User: The target is a YbaK/aminoacyl-tRNA synthetase-associated domain-containing protein.

Target sequence: MDNCESKLKKYISEHNIRAEHLRFEKSLHSVQELLRVTGLPLEEITKTIIFTGGDNGERTHEMRQSAVAAMIPAMFRVSASRLKEAVGFDVEIAMPKEALERTGYPVGGMPCFGYDAMLIVDPKVLDREYVYTGGGSEFSIIKMATSEILKFSPIIKRVTGKKSN

Starting antibody Fv, numbered sequentially along each chain: VH: QVQLQQSGAELARPGASVKLSCKATGYTFTNFHMQWVKQRPGQGMEWIGAIEPNAGYTRYTQKFKGKATLTADKSSSTAFMQLRSLASEDSAVYYCARRSFNNNYGGLAYWGQGTTLTVSS VL: QAVVTQESALTTSPGETVTLTCRSSTGAVTDAPFRNWVQEKPDHLFTGLIGGTSNRFPGVPARFSGSLIGDKAALTITGAQTEDEAIYFCALQYNGLWVFGGGTKLTVL

Backbone model:
């Protein structure tokens, strides 16, 4: 856990990403706990959900191992049908172990950068000047300017579905 | 196959504006940023900027802010670069380029054939 | 401002292994996928070769490989062929913006 946080902090520093790594003593294992511990506005909280694809759309067999990262506001869920339309192939949500193996970061601390993935960002994420995303562990988040997300050449398409509880 | 077909050579006077085009075929236009590069004869290459063609987000190298304006037309799968207030130093070959699917940080994988712009007095 | 430095010219022979390097004025080139190798053949025919550390773009021959050697990015051609005679550009990304090196002219005799 500290290893993943340290790796991410080094990445931010080396690439001059306009971002602030924030660590807490209490676990931020859910959006509700994050809001309770931090007092941050829900509208600024984002999550990055890892998917995998087995379809032969625009991907070759040798490329099928690429992760698909969907970045959305935390108050929503990913719409699988919209994500399929956005990327052009079937996708499945990655199990926590697979997400860690493909990205090097755990579910519950998943950043929107720092690993190879096809990054899709819902336009709602970009409605704010700053957002919060995973910081490499369940104890950390990153505050970053939304303009920094463009450095990672995301596809910007609506992939949100229903609101979360 | 990914193909980027650029508009033909342009001849312009100083102070004028020109709009160069890059038509994309062989892939879903809105899924990939389009990037633009300037190459002067016998000179190095300069990255101008990029556009995310679905939502229209752009970024530019500082030198080209105010000089270049990047746009995209989703219905024709065409990216555009307008160059304004033309001067002799704007005479160059201009390329559009698209990232590879397997390079999530936006490399320059597929290139157009280039458009030659000549600015003469 | 960042400067990207490449050898101006290299000569090799068919079948030989040759390595081109790419150095950043800002420090060591890292493992992050902020590197791009591009080939320019006569008449402005540009083709991307490698992105990130070592990802060959689709259709690029296996003899092309990317790596890090010391503080530099490297492009290695293992078993060079006469059609590999070209200008090779390195591009490094700084704060979301790409900066090109001056290019290395590779001659294959």
């Amino acid at each position: 856990m500290d290893n993943c946080e340290s790796k991410l902090k080094k990445y931010i520093s080396e690439h001059n990403i306009r971002a602030e790594h924030l660590r807490f003593e209490k676990s931020l294992h859910s959006v509700q706990e994050l809001l309770r511990v931090t007092g941050l506005p829900l509208e600024e909280i984002t999550k990055t959900i890892i998917f995998t694809g087995g379809d032969n759309g625009e991907r070759t067999h040798e490329m099928r191992q690429s992760a698909v990262a969907a970045m959305i506001p935390a108050m929503f869920r990913v719409s699988a049908s919209r994500l399929k339309e956005a990327v052009g192939f079937d996708v499945e949500i990655a199990m926590p172990k697979e997400a860690l193996e493909r990205t090097g970061y755990p579910v519950g601390g998943m950043p929107c950068f720092g690993y190879d993935a096809m990054l899709i960002v819902d336009p709602k994420v970009l409605d704010r000047e700053y957002v919060y995303t995973g910081g490499g562990s369940e104890f950390s988040i990153i505050k970053m300017a939304t303009s920094e997300i463009l450095k990672f050449s995301p596809i910007i398409k609506r992939v949100t579905g229903k609101k979360s509880n | 196959q990914v193909q980027l077909q650029q508009s033909g050579a342009e001849l312009a006077r100083p102070g004028a504006s020109v709009k160069l085009s890059c038509k994309a075929t062989g892939y879903t236009f809105t899924n990939f940023h389009m990037q633009w590069v300037k190459q002067r004869p016998g000179q190095g290459m300069e990255w101008i900027g990029a556009i995310e063609p679905n939502a229209g987000y752009t970024r530019y190298t500082q030198k080209f802010k105010g000089k270049a304006t990047l746009t995209a037309d989703k219905s024709s799968s065409t990216a555009f670069m307008q160059l304004r207030s033309l001067a002799s130093e704007d005479s160059a070959v201009y390329y559009c380029a698209r990232r590879s699917f397997n390079n999530n940080y936006g490399g320059l994988a597929y290139w157009g054939q280039g458009t030659t712009l000549t600015v003469s007095s | 401002q960042a400067v990207v430095t490449q050898e101006s010219a290299l000569t090799t022979s068919p079948g030989e292994t040759v390595t081109l390097t790419c150095r950043s004025s800002t420090g060591a080139v890292t493992d992050a996928p902020f590197r791009n190798w591009v080939q320019e053949k006569p008449d402005h025919l540009f083709t991307g070769l490698i992105g990130g550390t070592s990802n060959r773009f689709p259709g690029v021959p296996a003899r092309f490989s990317g790596s890090l050697i010391g503080d530099k990015a490297a492009l290695t051609i293992t078993g060079a062929q006469t059609e590999d005679e070209a200008i090779y550009f390195c591009a490094l990304q700084y704060n979301g913006l790409w900066v090109f090196g001056g290019g290395t002219k590779l001659t294959v005799l």

Model: All structures and binding effects described here are computed predictions, not laboratory measurements.

User: What does light-chain G96N do in CDR-L3?

Model: It is inferior by the score, so the starting design remains the baseline. Gly96 only grazes target Lys151, and the mutant cannot be placed reliably, leaving the cause unclear.

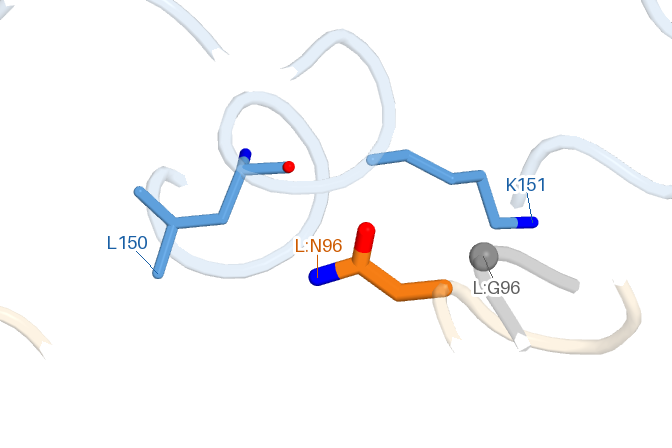
Light-chain G96N near target Leu150 and Lys151, with the old side chain gray, the new one orange and target residues blue. Dashes in these pictures mark polar contacts in a single prediction; some don't hold up in repeat predictions, and the text doesn't count them.

User: What about heavy-chain Y57H with light-chain F34T and G96R?

Model: This step is predicted to be very damaging and is dropped. In the baseline, heavy-chain Tyr57 rests against target Leu126, Leu150 and Ile156, while light-chain Phe34 meets target Tyr11 and His15. Shrinking both aromatics may sacrifice that packing, but no dependable pose shows it.

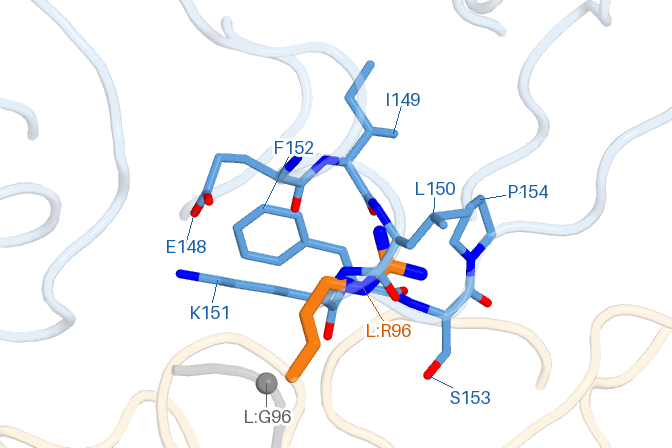
Light-chain G96R overlaid on the baseline pose, beside target Glu148 through Pro154.

User: And heavy-chain N54H with light-chain G96N?

Model: The pair is inferior by the score, and the baseline stands. Heavy-chain Asn54, in CDR-H2, hydrogen-bonds to the backbone of target Ile156 and touches Lys157. The mutant's pose is uncertain, and G96N loses on its own, so histidine cannot be singled out.

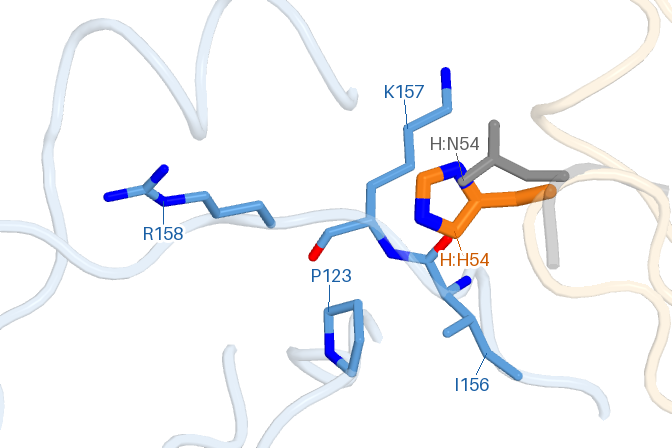
Heavy-chain N54H overlaid on the baseline pose, near target Ile156 and Lys157.

User: How do heavy-chain Y105A and light-chain D31T fare?

Model: The design is predicted to bind much more tightly and becomes the baseline. In CDR-H3, Tyr105 hydrogen-bonds to the target backbone at Gly114 and Tyr115 and packs against Tyr115 and Phe152; alanine merely brushes target Asp116. Light-chain Thr31 grazes target Glu14 and His15, whereas aspartate has no stable contact.

Heavy-chain Asn104 gains contacts with target Asp116, and light-chain Pro33 replaces its neighbors against target His15. Removing bulk may let the loops settle, and removing a negative charge near target Glu14 may ease repulsion, but neither mutation is isolated.

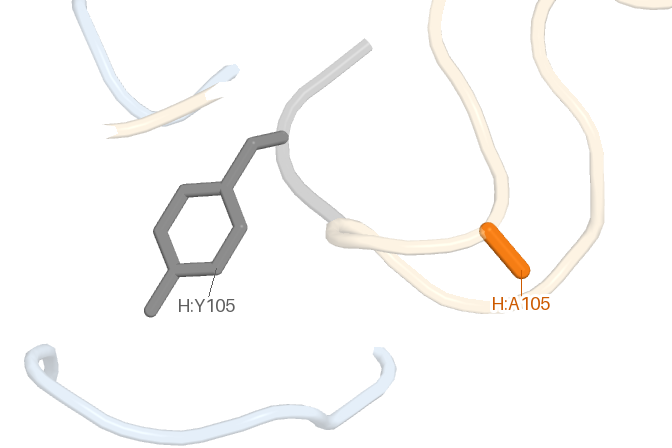
Heavy-chain Y105A, with the old binder overlaid on the new pose and no target residue close enough to draw.

User: What follows from light-chain A32V and N95R?

Model: They are far inferior by the score and are discarded. Ala32 lightly touches target His15, while Asn95 packs against and hydrogen-bonds to target Lys151. Arginine might repel that lysine, though there is no trustworthy pose to check.

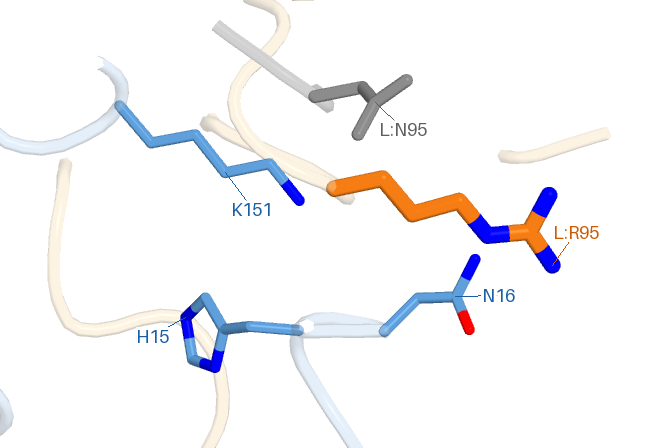
Light-chain N95R with target His15, Asn16 and Lys151.

User: And heavy-chain N103L with light-chain P58G?

Model: This variant is predicted to bind more weakly, so the baseline holds. Leu103 trades a glancing contact with target Asp116 for a backbone hydrogen bond to Ala117 and packing against Met118. In CDR-L2, Gly58 loses proline's packing against target Glu62 and just reaches Thr60. Added flexibility there may outweigh leucine's gains.

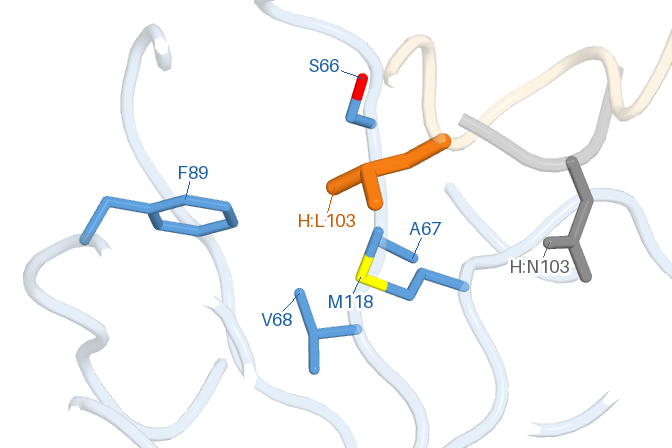
Heavy-chain N103L near target Phe89 and Met118, with the old binder overlaid on the new pose.

User: What about heavy-chain N103G with light-chain F34Y and N55R?

Model: The step is predicted to be advantageous, and all three enter the baseline. Light-chain Arg55 turns a faint contact with target Asp116 into a salt bridge. Heavy-chain Gly103 stays peripheral, and light-chain Tyr34 only skims target Tyr11 and Phe152, where phenylalanine packs against the latter. Heavy-chain His33 and Glu52 gain hydrogen bonds to the target backbone. Charge pairing and closer seating may both help, but the credit cannot be divided.

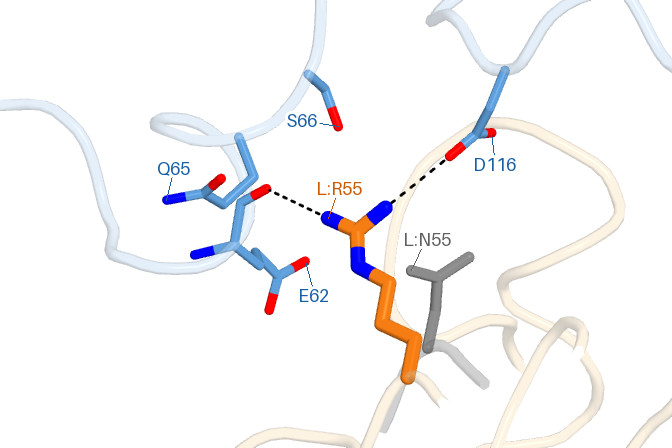
Light-chain N55R with target Glu62, Gln65, Ser66 and Asp116.

User: How does light-chain F57I do?

Model: It is inferior by the score and is not kept. Neither side chain contacts the target steadily, but the pose moves and heavy-chain Glu52 loses its hold on target Ile155 and Ile156. The effect is presumably indirect.

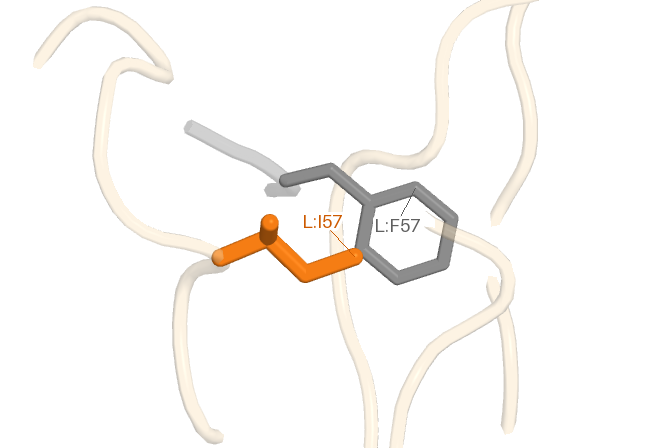
Light-chain F57I, with no target residue close enough to draw.

User: And heavy-chain Y110W?

Model: Superior by the score, it joins the baseline. Neither aromatic at this CDR-H3 position has a lasting target contact, so the contacts do not explain the gain.

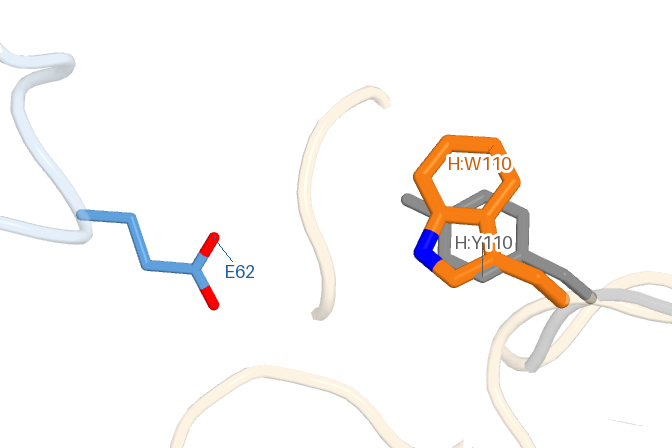
Heavy-chain Y110W with target Glu62.

User: What do heavy-chain N31D and N102W do?

Model: The variant is predicted to bind much more weakly and is dropped. In CDR-H1, Asn31 hydrogen-bonds to target Lys157 and the backbone of Ala86 and Val87, and touches Met118; aspartate offers only a salt bridge to Lys157. Trp102 exchanges a hydrogen bond to target Ser66 for packing against Glu62, Met63, Phe89 and Met118. The binder shifts and heavy-chain Thr30 and His33 lose hydrogen bonds, suggesting that the new contacts cannot repay the disrupted polar network.

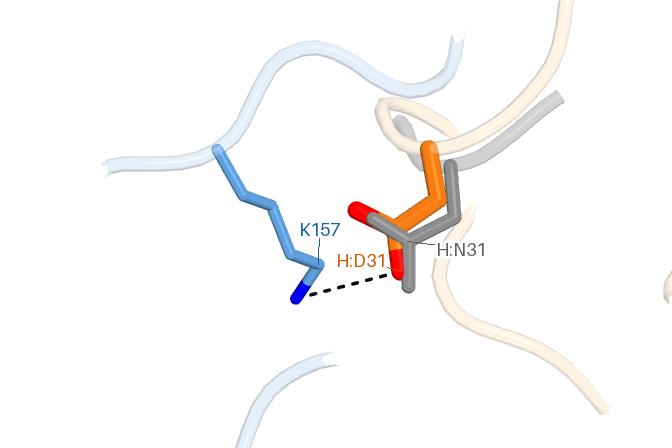
Heavy-chain N31D near target Lys157, with the old binder overlaid on the new pose.

User: How about heavy-chain T30D with light-chain P33S and Y34M?

Model: This step is predicted to be damaging, leaving the baseline unchanged. Asp30 converts a hydrogen bond with target Lys157 into a salt bridge, but both light-chain positions lose contact, including Pro33's packing against target His15. Heavy-chain Asn31 and Arg99 also lose bonds to the target backbone. These losses may outweigh the charge pairing.

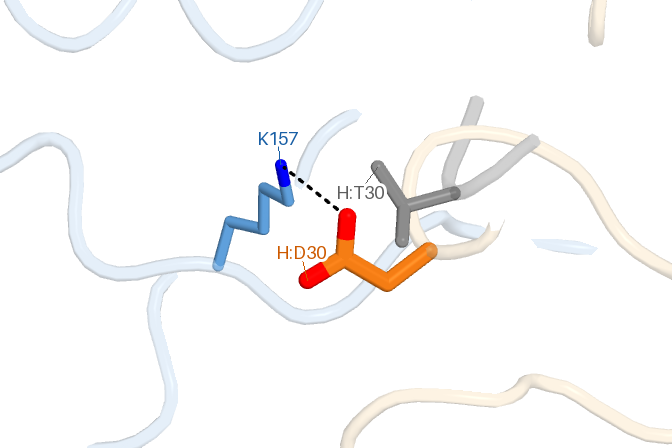
Heavy-chain T30D with target Lys157.

User: What happens with heavy-chain F101I?

Model: It is far inferior by the score and is set aside. Phe101, in CDR-H3, nestles against target Ser66, Val68, Phe89 and Met118, while isoleucine reaches only Met118. This largely hydrophobic patch seems to need the ring's breadth.

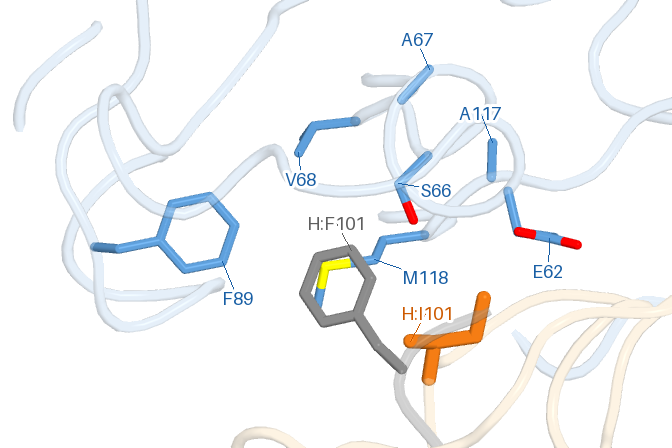
Heavy-chain F101I among target Ser66, Val68, Phe89 and Met118.

User: And heavy-chain H33F?

Model: The mutant is predicted to bind much more weakly, so histidine stays. His33 hydrogen-bonds to the backbone of target Ser153 and Pro154. Phenylalanine packs against those residues and Leu150, but its ring cannot form such bonds, and the pose changes. Histidine's ring nitrogens probably help position the binder.

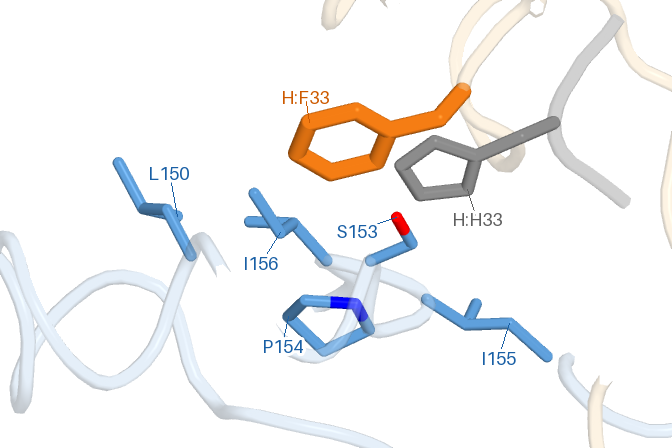
Heavy-chain H33F with target Leu150, Ser153 and Pro154.

User: What does light-chain P58S do?

Model: It is predicted to be very damaging and is not retained. Proline's slight contact with target Glu62 disappears, and heavy-chain Asn31 and Glu52 lose contacts, although light-chain Arg55 regains a salt bridge to target Asp116 that the current baseline lacks. Proline may hold CDR-L2 in shape, which would also fit the step containing P58G.

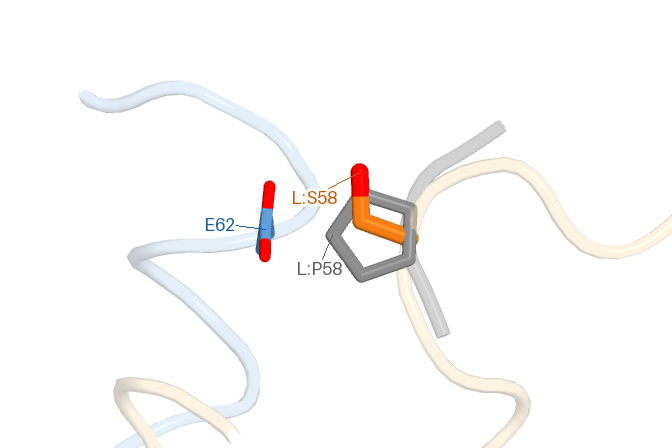
Light-chain P58S with target Glu62.

User: And light-chain T31S with Y34L?

Model: The pair is far inferior by the score, and the baseline remains. Ser31 gains a backbone hydrogen bond to target His15, but Leu34 loses tyrosine's light contacts with target Tyr11, Asp116 and Phe152. Heavy-chain Asn31, Asn54 and Arg59 lose contacts too. An aromatic at light-chain position 34 may support the overall fit, though no step changes it alone.

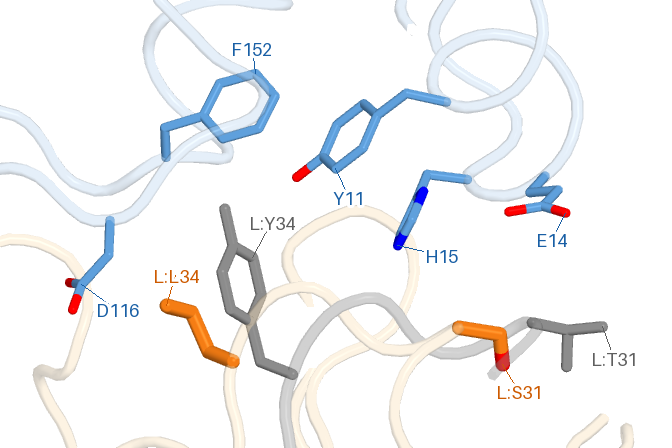
Light-chain T31S and Y34L with target Tyr11, Glu14, His15, Asp116 and Phe152.

User: Which design is best overall, and what does this target want?

Model: The best carries heavy-chain N103G, Y105A and Y110W with light-chain D31T, F34Y and N55R. It is far superior to the start by the score, with a confidently predicted interface.

Its sequence: VH: QVQLQQSGAELARPGASVKLSCKATGYTFTNFHMQWVKQRPGQGMEWIGAIEPNAGYTRYTQKFKGKATLTADKSSSTAFMQLRSLASEDSAVYYCARRSFNGNAGGLAWWGQGTTLTVSS VL: QAVVTQESALTTSPGETVTLTCRSSTGAVTTAPYRNWVQEKPDHLFTGLIGGTSRRFPGVPARFSGSLIGDKAALTITGAQTEDEAIYFCALQYNGLWVFGGGTKLTVL

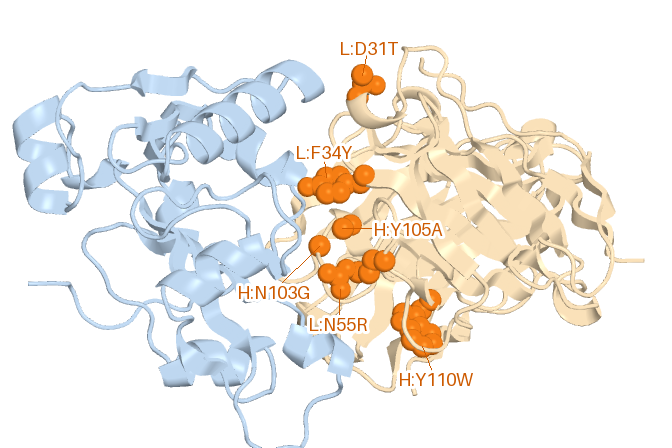
The final complex, with the target pale blue, the binder pale orange and side chains differing from the start as orange spheres.

The predictions favor an interface carried mainly by the heavy chain. Its polar His33, Glu52, Asn54, Arg59, Arg99 and Asn104 hydrogen-bond along target Lys151 to Ile156, largely through the target's backbone, while heavy-chain Thr30 and Asn31 engage target Lys157. Heavy-chain aromatics cover the hydrophobic patches: Phe101 at target Val68, Phe89 and Met118, and Tyr57 at target Leu126, Leu150 and Ile156.

They also favor tryptophan at heavy-chain 110 and keeping light-chain Phe57 and Pro58, despite little direct contact. Less certainly, combined mutations support small residues at heavy-chain 103 and 105 and, on the light chain, neutral Thr31, Pro33 against target His15, an aromatic at 34, and Arg55. They disfavor shrinking heavy-chain Phe101, making heavy-chain His33 nonpolar, placing asparagine at light-chain 96, and adding salt bridges or bulk at the expense of hydrogen bonds to the target backbone.